Swapping side chains on a nanobody against a bacterial reverse transcriptase-like protein

The target, a bacterial reverse transcriptase-like protein: MRVYIWSDGAAMPNGGPAGAGYVVVGMGGVHLLSSEPLGDRTNNVAEYMAVRNALRAAADAGATSAYVRMDSAVVVGHLTGASRARAEHLIQLKEEVEAQKARYPGGVRFTRISRAQNGVADELAKNGARASKALSADRRR

The starting nanobody, numbered sequentially along its chain: DVQLVESGGGLVQPGGSLRLSCAASESSSIIFDAAWYRQGPGEQRELVAVILDDDETDYADSVKGRFTISRDNAKNMVYLLMSNLRPEDTAVYYCNRIGLDPWGQGTQVTVSS

Computed backbone of the complex, before any changes:
């Protein structure tokens, strides 16, 4: 079963409160949305966490092949082999995404899209980041 | 906000053809990923066709080779061309941006001899 995934990570600002958002749709009634607070993260970390979590959720729902659309040139470049992850924490996250990809016997394809084309995942990620900010404010009180 | 409105349904005999249209409520040139869903009597809504912003397409196995999704970005329109229609294609058809817009009223397709 193939799924189509839109994912996005947002930090507001970079290194501050972050969130992950994704949409998974597929034939056979698969339709998943998620908005998750991540705490303080960089934009690239949030993007990686979003796609990792989307792939995990879709595989748990029975997906065997995935087409993933993201608006991060950096993360898509790493995942397609167009560029190399160099920071140790990003290498670790890339390995976590690779572990989820291994659950897909039909393969996983990553395609970079524009932010305008990723609007729903972007809004879900921003909602997650706003939740992260609210949780941080409560703890500082 | 962009809303999508479906049209072009009707009554058709088995083996016939119809073209469904999906129009954005705002007259703007917006490139987006789109899908057609359908819901038959007593059935859950199912995804039948997807078109990505780069024009890559995919189809449910039940409609492959018979249905074609397309778009005209200048007109901000998405289409579903349905050929060789069968009674089991009878449903209300919906277009949506990946199931995130509110569901419209849809357009009824009835395939009956």
């Amino acid at each position: 079963m193939r799924v189509y995934i839109w994912s996005d990570g947002a930090a507001m600002p970079n290194g501050g409160p972050a969130g992950a958002g994704y949409v998974v749709v597929g034939m056979g009634g698969v339709h998943l949305l998620s908005s998750e607070p991540l705490g303080d993260r960089t934009n690239n970390v949030a993007e990686y966490m979003a796609v990792r979590n989307a792939l995990r959720a879709a595989a748990d729902a029975g997906a065997t092949s995935a087409y993933v659309r993201m608006d991060s040139a950096v993360v898509v470049g790493h995942l397609t082999g167009a560029s190399r992850a160099r920071a140790e924490h990003l290498i670790q996250l890339k390995e976590e995404v690779e572990a989820q990809k291994a659950r897909y016997p039909g393969g996983v394809r990553f395609t970079r899209i524009s932010r305008a084309q990723n609007g729903v995942a972007d809004e879900l990620a921003k909602n997650g980041a706003r939740a992260s900010k609210a949780l941080s404010a409560d703890r500082r009180r | 906000d962009v809303q999508l409105v479906e049209s072009g349904g009707g009554l058709v005999q088995p083996g016939g053809s119809l073209r469904l249209s999906c129009a954005a409520s705002e007259s703007s040139s917006i490139i987006f990923d789109a899908a057609w869903y359908r819901q038959g009597p007593g059935e859950q809504r199912e995804l039948v066709a997807v078109i990505l912003d780069d024009d890559e397409t995919d189809y449910a196995d039940s409609v492959k080779g018979r249905f074609t999704i397309s778009r005209d970005n200048a007109k901000n329109m998405v289409y579903l061309l349905m050929s060789n229609l069968r009674p089991e294609d009878t449903a209300v058809y919906y277009c949506n941006r990946i199931g995130l817009d509110p569901w419209g009223q849809g357009t009824q397709v009835t395939v009956s001899s």

All structures and binding outcomes here are computer predictions, not measurements.

Round 1. Asp54Glu lengthened an acidic side chain in the nanobody's CDR2 that had no stable target contact. Computed binding was essentially unchanged, and the starting design remained the current lead. Glu54 formed a salt bridge with target Arg69 while binder Asp53 lost its own, so one charge pair may simply have replaced another.

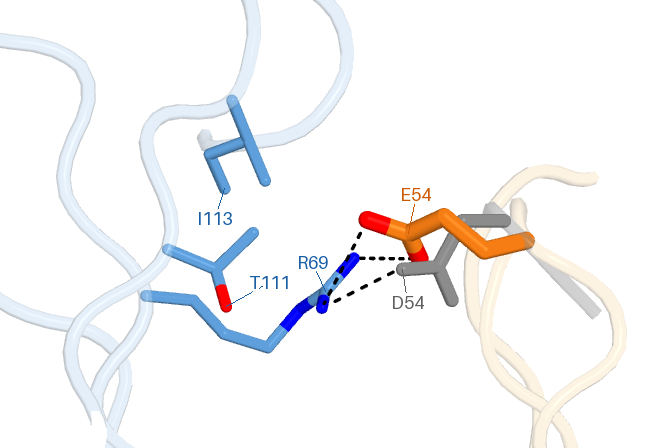
Asp54Glu near target Arg69, Thr111 and Ile113, with the old side chain gray, the new one orange and target residues blue. Throughout, dashed lines are the polar contacts of just the one model drawn; a bond that most other predictions lack is treated as absent in the text.

Round 2. Glu56Ile in CDR2 was paired with Ile98Leu in CDR3. Glu56 had touched target Tyr67 and formed a salt bridge with Arg109, while Ile98 lay against target Trp6 and Val25. Computed binding went up, making this the current lead. Ile56 only grazed target Tyr4, but Leu98 kept Trp6, and both its backbone and the binder's framework Tyr37 hydrogen-bonded to target His31. These bonds may have outweighed the lost contacts, though neither swap was tested alone.

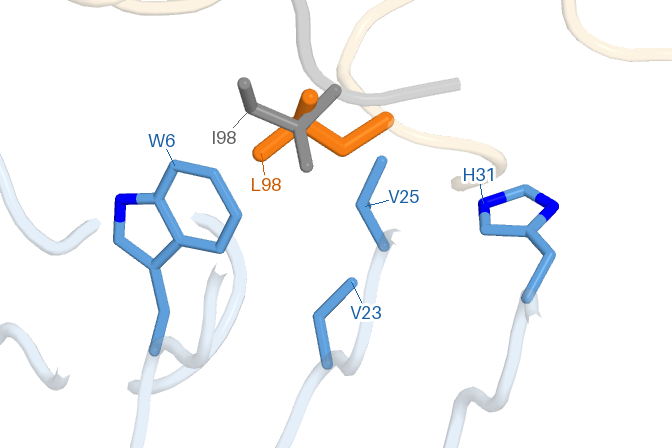
Ile98Leu beside target Trp6, Val23, Val25 and His31.

Round 3. Asp53Glu in CDR2 came with Leu98Phe. Asp53 had a salt bridge to target Arg69 and a hydrogen bond to Gln117; Leu98 held target Trp6 and His31. Computed binding went down, and both swaps were dropped. Glu53 kept only the Gln117 bond, and Phe98 reached target Val25 but lost the His31 bond. Either loss could have contributed.

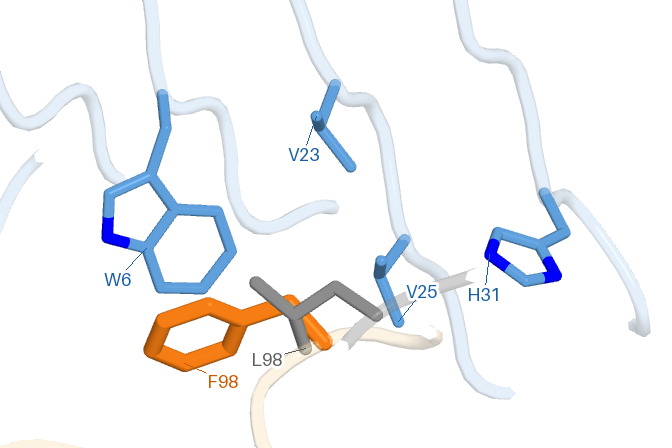
Leu98Phe with target Trp6, Val23, Val25 and His31.

Round 4. Asp54Glu, Asp58Ser and Gly99Asp were combined. In the current lead, Asp54 paired with target Arg69, CDR2's Asp58 hydrogen-bonded to target Tyr4 and touched Met27, and CDR3's Gly99 brushed target His31 and Leu33. Computed binding went down sharply, and the variant was discarded. It could not be placed reliably on the target, so contacts offer no explanation.

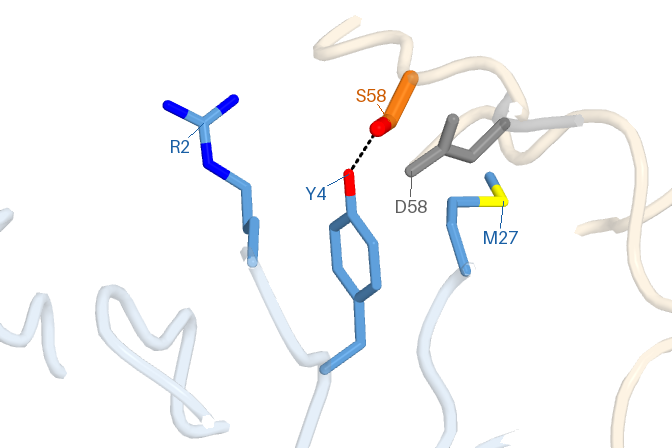
Asp58Ser near target Arg2, Tyr4 and Met27.

Round 5. Asp33Leu in CDR1 accompanied Leu100Arg in CDR3. Asp33 had hydrogen-bonded to target Trp6, and Leu100 rested on Val120 and Glu123 of a target helix. A large drop in computed binding ruled out the pair. Arg100 gained a salt bridge with Glu123, but Leu33 could only lean on Trp6, and binder Asp53 lost its bond to target Gln117. The new charge pair apparently could not make up for what was lost.

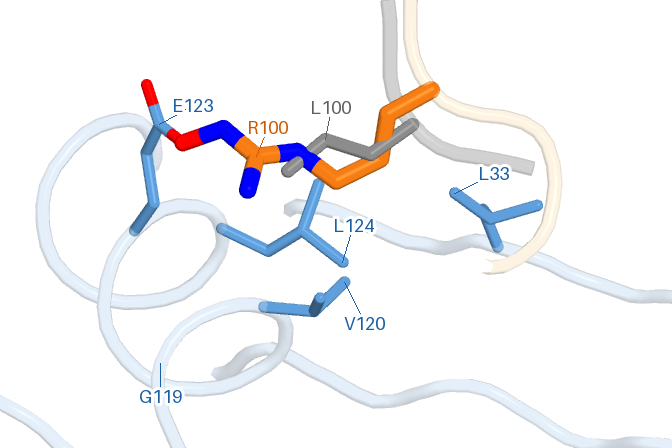
Leu100Arg among target Leu33, Gly119, Val120, Glu123 and Leu124.

Round 6. Leu100Tyr alone replaced the leucine lying against target Val120 and Glu123. Computed binding went down, so leucine stayed. Tyr100 actually touched more, adding target Leu33 and Leu124. Its rigid, polar-tipped ring may fit this largely hydrophobic patch less comfortably.

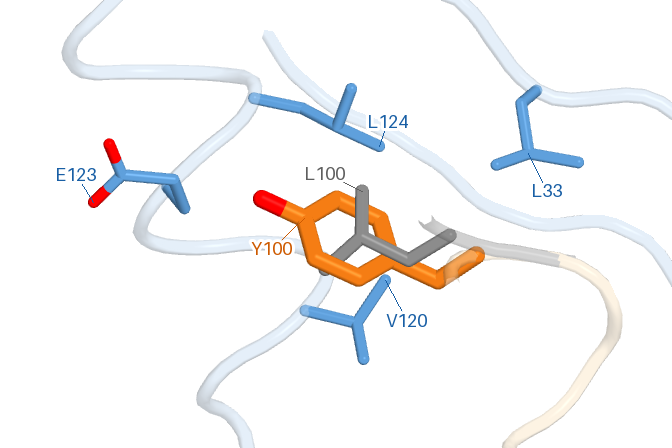
Leu100Tyr against target Leu33, Val120, Glu123 and Leu124.

Round 7. Ser29Leu changed a CDR1 residue with no lasting target contact, and Leu52Phe a CDR2 residue nestled against target Tyr4, Trp6 and Arg69. Up went computed binding, and the pair entered the current lead. Leu29 made no stable contact either, Phe52 kept the same partners, and binder Val50 gained target Met27. A larger side chain may cover the two aromatic rings better, although its share of the gain was not isolated.

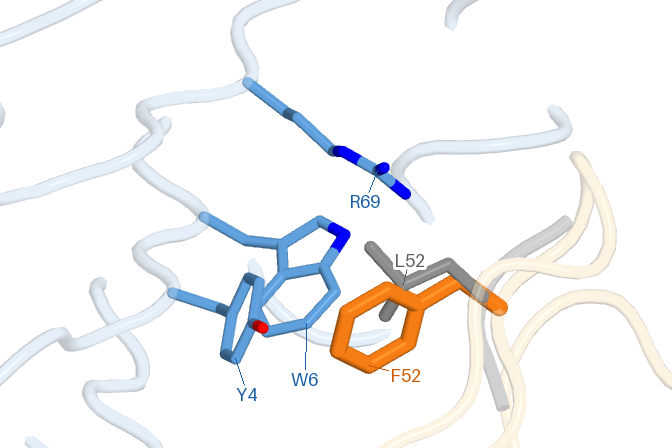
Leu52Phe beside target Tyr4, Trp6 and Arg69.

Round 8. Phe52Leu, Asp54Glu and Leu100Tyr came together. On the target, Phe52 had contacted Tyr4, Trp6 and Arg69, Asp54 had paired with Arg69, and Leu100 had touched Val120 and Leu124. Computed binding went down steeply, and none was kept. All those contacts survived, so they do not explain the fall, but it agrees with round 6 and with a benefit from Phe52 in round 7.

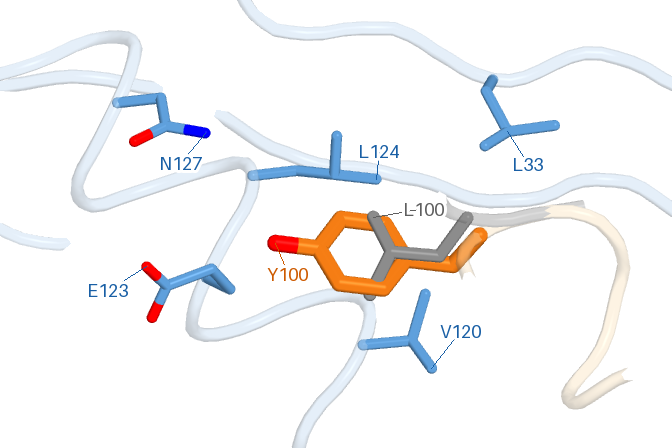
Leu100Tyr near target Leu33, Val120, Glu123, Leu124 and Asn127.

Round 9. Asp53Leu and Leu98Met replaced the aspartate bonded to target Arg69 and Gln117 and the leucine contacting target Trp6 and His31. Computed binding went down a long way, leaving the current lead in place. Leu53 merely touched Gln117, while Met98 kept both partners and added target Val25. A greasy side chain in polar surroundings is one possible cause, methionine's flexibility another.

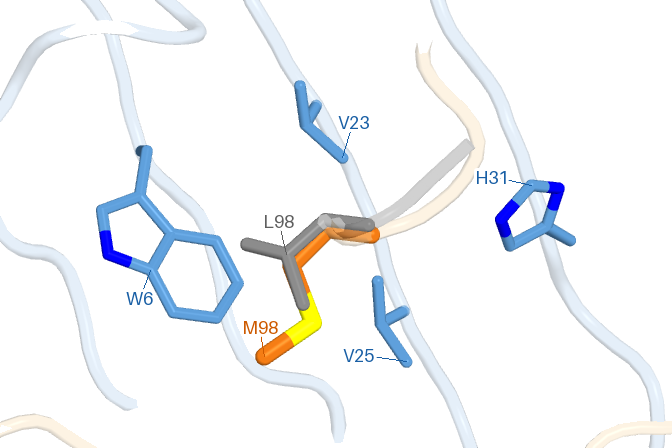
Leu98Met with target Trp6, Val23, Val25 and His31.

Round 10. Asp33Thr was joined by Phe52Trp. Both original residues touched target Trp6, Asp33 through a hydrogen bond, and Phe52 also met target Tyr4 and Arg69. The pair sent computed binding far down and was rejected. Thr33 lost stable contact, Trp52 traded Arg69 for target Val25, and binder Asp53 and Asp58 lost hydrogen bonds. Threonine may be too short, or tryptophan bulky enough to displace its neighbors.

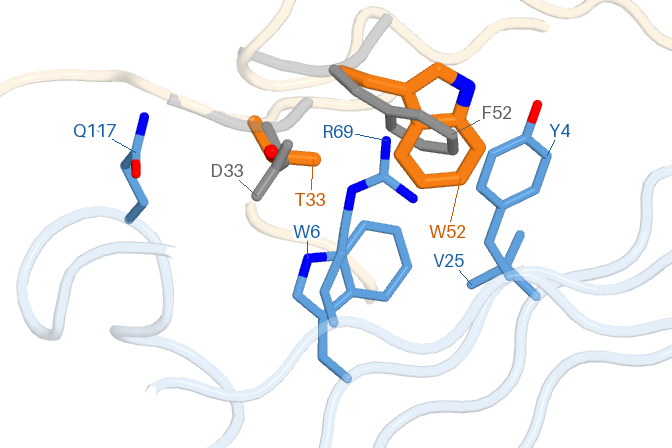
Phe52Trp and Asp33Thr among target Tyr4, Trp6, Val25, Arg69 and Gln117.

Round 11. Phe52Tyr added a hydroxyl to the ring lying against target Tyr4, Trp6 and Arg69. Computed binding held about level, and phenylalanine was retained. Tyr52 kept both aromatic partners but not Arg69, and binder Asp53 and Asp58 lost their hydrogen bonds to target Gln117 and Tyr4. Those bonds therefore seem dispensable.

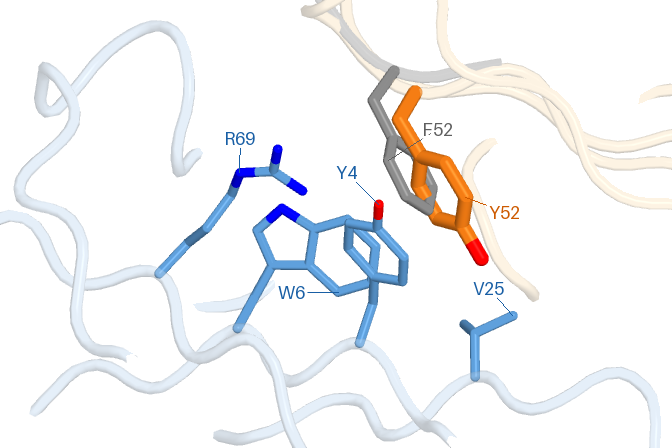
Phe52Tyr near target Tyr4, Trp6, Val25 and Arg69.

Round 12. Asp33Arg, Asp58Ser and Leu98Ile altered residues hydrogen-bonded to target Trp6, Tyr4 and His31, respectively. Computed binding went down heavily, and all three were abandoned. No dependable binding arrangement emerged. A long, positive side chain in place of Asp33 is a plausible problem, but the swaps cannot be separated.

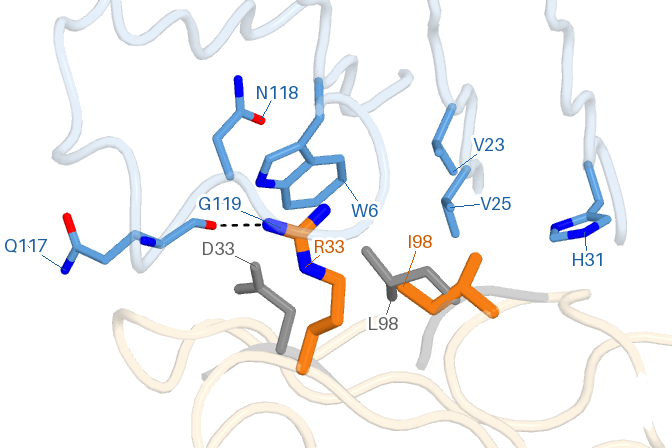
Leu98Ile and Asp33Arg near target Trp6, Val25, His31 and Gln117.

Round 13. Ile56Met replaced a side chain that only skimmed target Arg69. Computed binding went down, so the swap was not kept. Met56 settled against target Tyr4, while binder Asp53 lost its Gln117 bond. Since that bond was also lost harmlessly in round 11, the contacts leave this result unexplained.

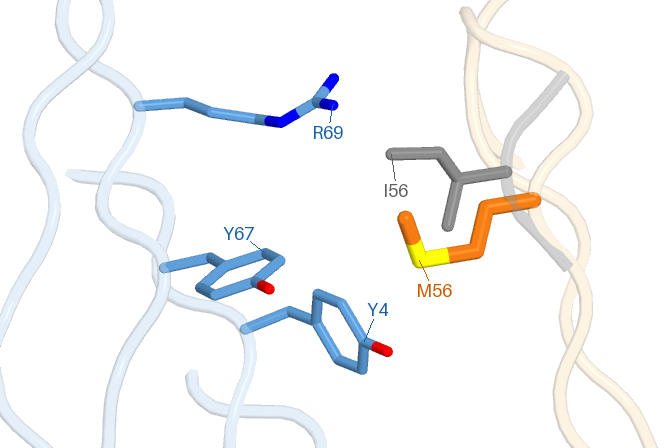
Ile56Met beside target Tyr4, Tyr67 and Arg69.

Round 14. Asp53Ser shortened and neutralized the residue holding a salt bridge with target Arg69 and a hydrogen bond with Gln117. Computed binding went up, giving a new current lead. Ser53 made neither bond and simply rested against Gln117. With binder Asp54 already pairing with Arg69, a second acid may have cost more in shed water and charge repulsion than it returned. Serine avoids that cost while staying small and polar, unlike the leucine of round 9.

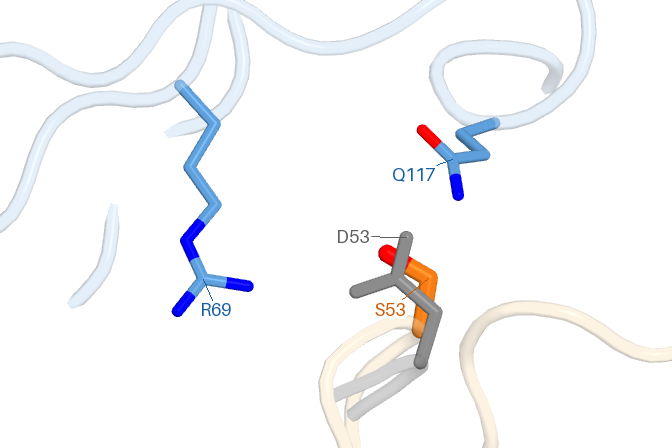
Asp53Ser near target Arg69 and Gln117.

Round 15. Phe52Arg, Ile56Thr and Tyr59His all altered CDR2. Phe52 had lain against target Tyr4, Trp6 and Arg69, whereas Ile56 and Tyr59 just grazed target Arg69 and Met27, respectively. With all three, computed binding went up, and they were carried forward. Arg52 kept the same partners, Thr56 and His59 stayed peripheral, and binder Asp58 let go of target Tyr4. Arginine's flat, charged tip can stack on aromatic rings, which may have helped, but no swap can be credited individually.

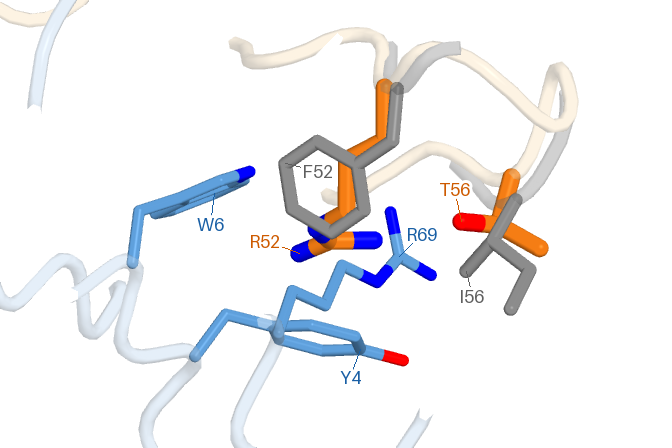
Phe52Arg and Ile56Thr beside target Tyr4, Trp6 and Arg69.

Round 16. Asp33Thr and Asp54Asn removed the acids bonded to target Trp6 and Arg69, respectively. Computed binding went down sharply, and both aspartates stayed. The variant's position on the target was uncertain. Threonine may not reach Trp6, and neutral asparagine cannot form a salt bridge.

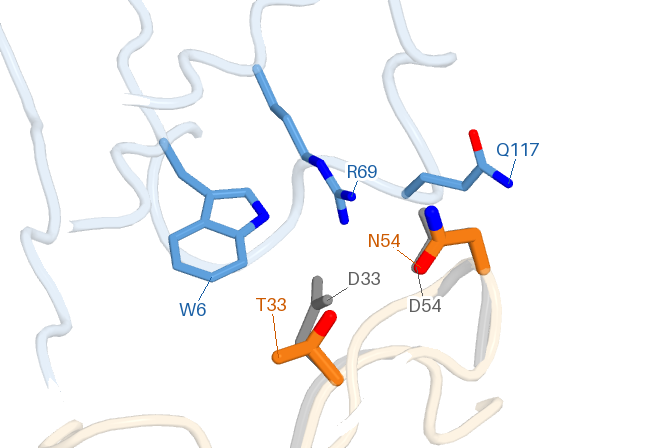
Asp33Thr and Asp54Asn, laid onto the earlier design's pose, near target Trp6, Arg69 and Gln117.

Round 17. His59Tyr restored tyrosine where histidine brushed target Met27, and Leu100Tyr replaced the leucine against target Val120, Glu123 and Leu124. A steep fall in computed binding left the current lead standing. No trustworthy complex was predicted, though round 6 makes Tyr100 a likely contributor.

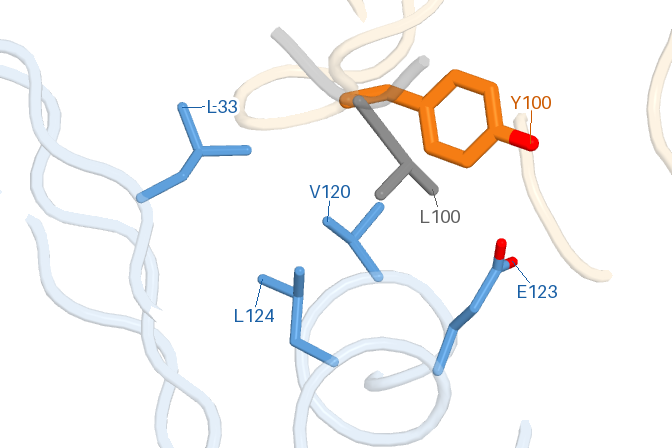
Leu100Tyr, laid onto the earlier design's pose, near target Leu33, Val120, Glu123 and Leu124.

The best design came from round 15, with a confidently modelled interface and computed binding far above the start. It carried Ser29Leu, Leu52Arg, Asp53Ser, Glu56Thr, Tyr59His and Ile98Leu.

Its sequence: DVQLVESGGGLVQPGGSLRLSCAASESSLIIFDAAWYRQGPGEQRELVAVIRSDDTTDHADSVKGRFTISRDNAKNMVYLLMSNLRPEDTAVYYCNRLGLDPWGQGTQVTVSS

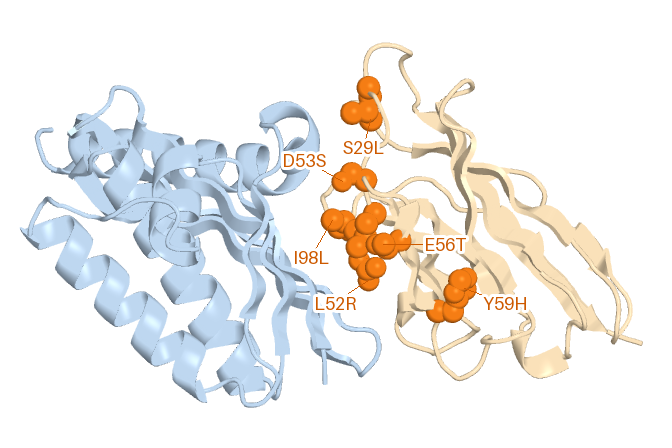
The final complex, with the target pale blue, the nanobody pale orange and side chains that differ from the start as orange spheres.

Against this target's strands, the predictions favor binder Asp33 hydrogen-bonding to Trp6, and a broad side chain at binder position 52, arginine or else phenylalanine, across Tyr4, Trp6 and Arg69. They favor binder Leu98 against Trp6 and Val25, its backbone joining binder Tyr37 in bonding to His31. Acids at binder positions 54 and 58 pair with target Arg69 and Arg2, while position 53 does best with a small, neutral serine beside target Gln117.

Along the target's helical surface, binder Phe32 meets Ala116 and Gln117, binder Arg97 pairs with Glu123, and binder position 100 favors leucine against Val120 and Leu124.

The predictions argue against tyrosine at binder position 100 and methionine at 56. Replacing Asp33, Asp58 or Leu98 also looks risky, although those swaps always came with others. Extra contacts and salt bridges did not reliably raise computed binding.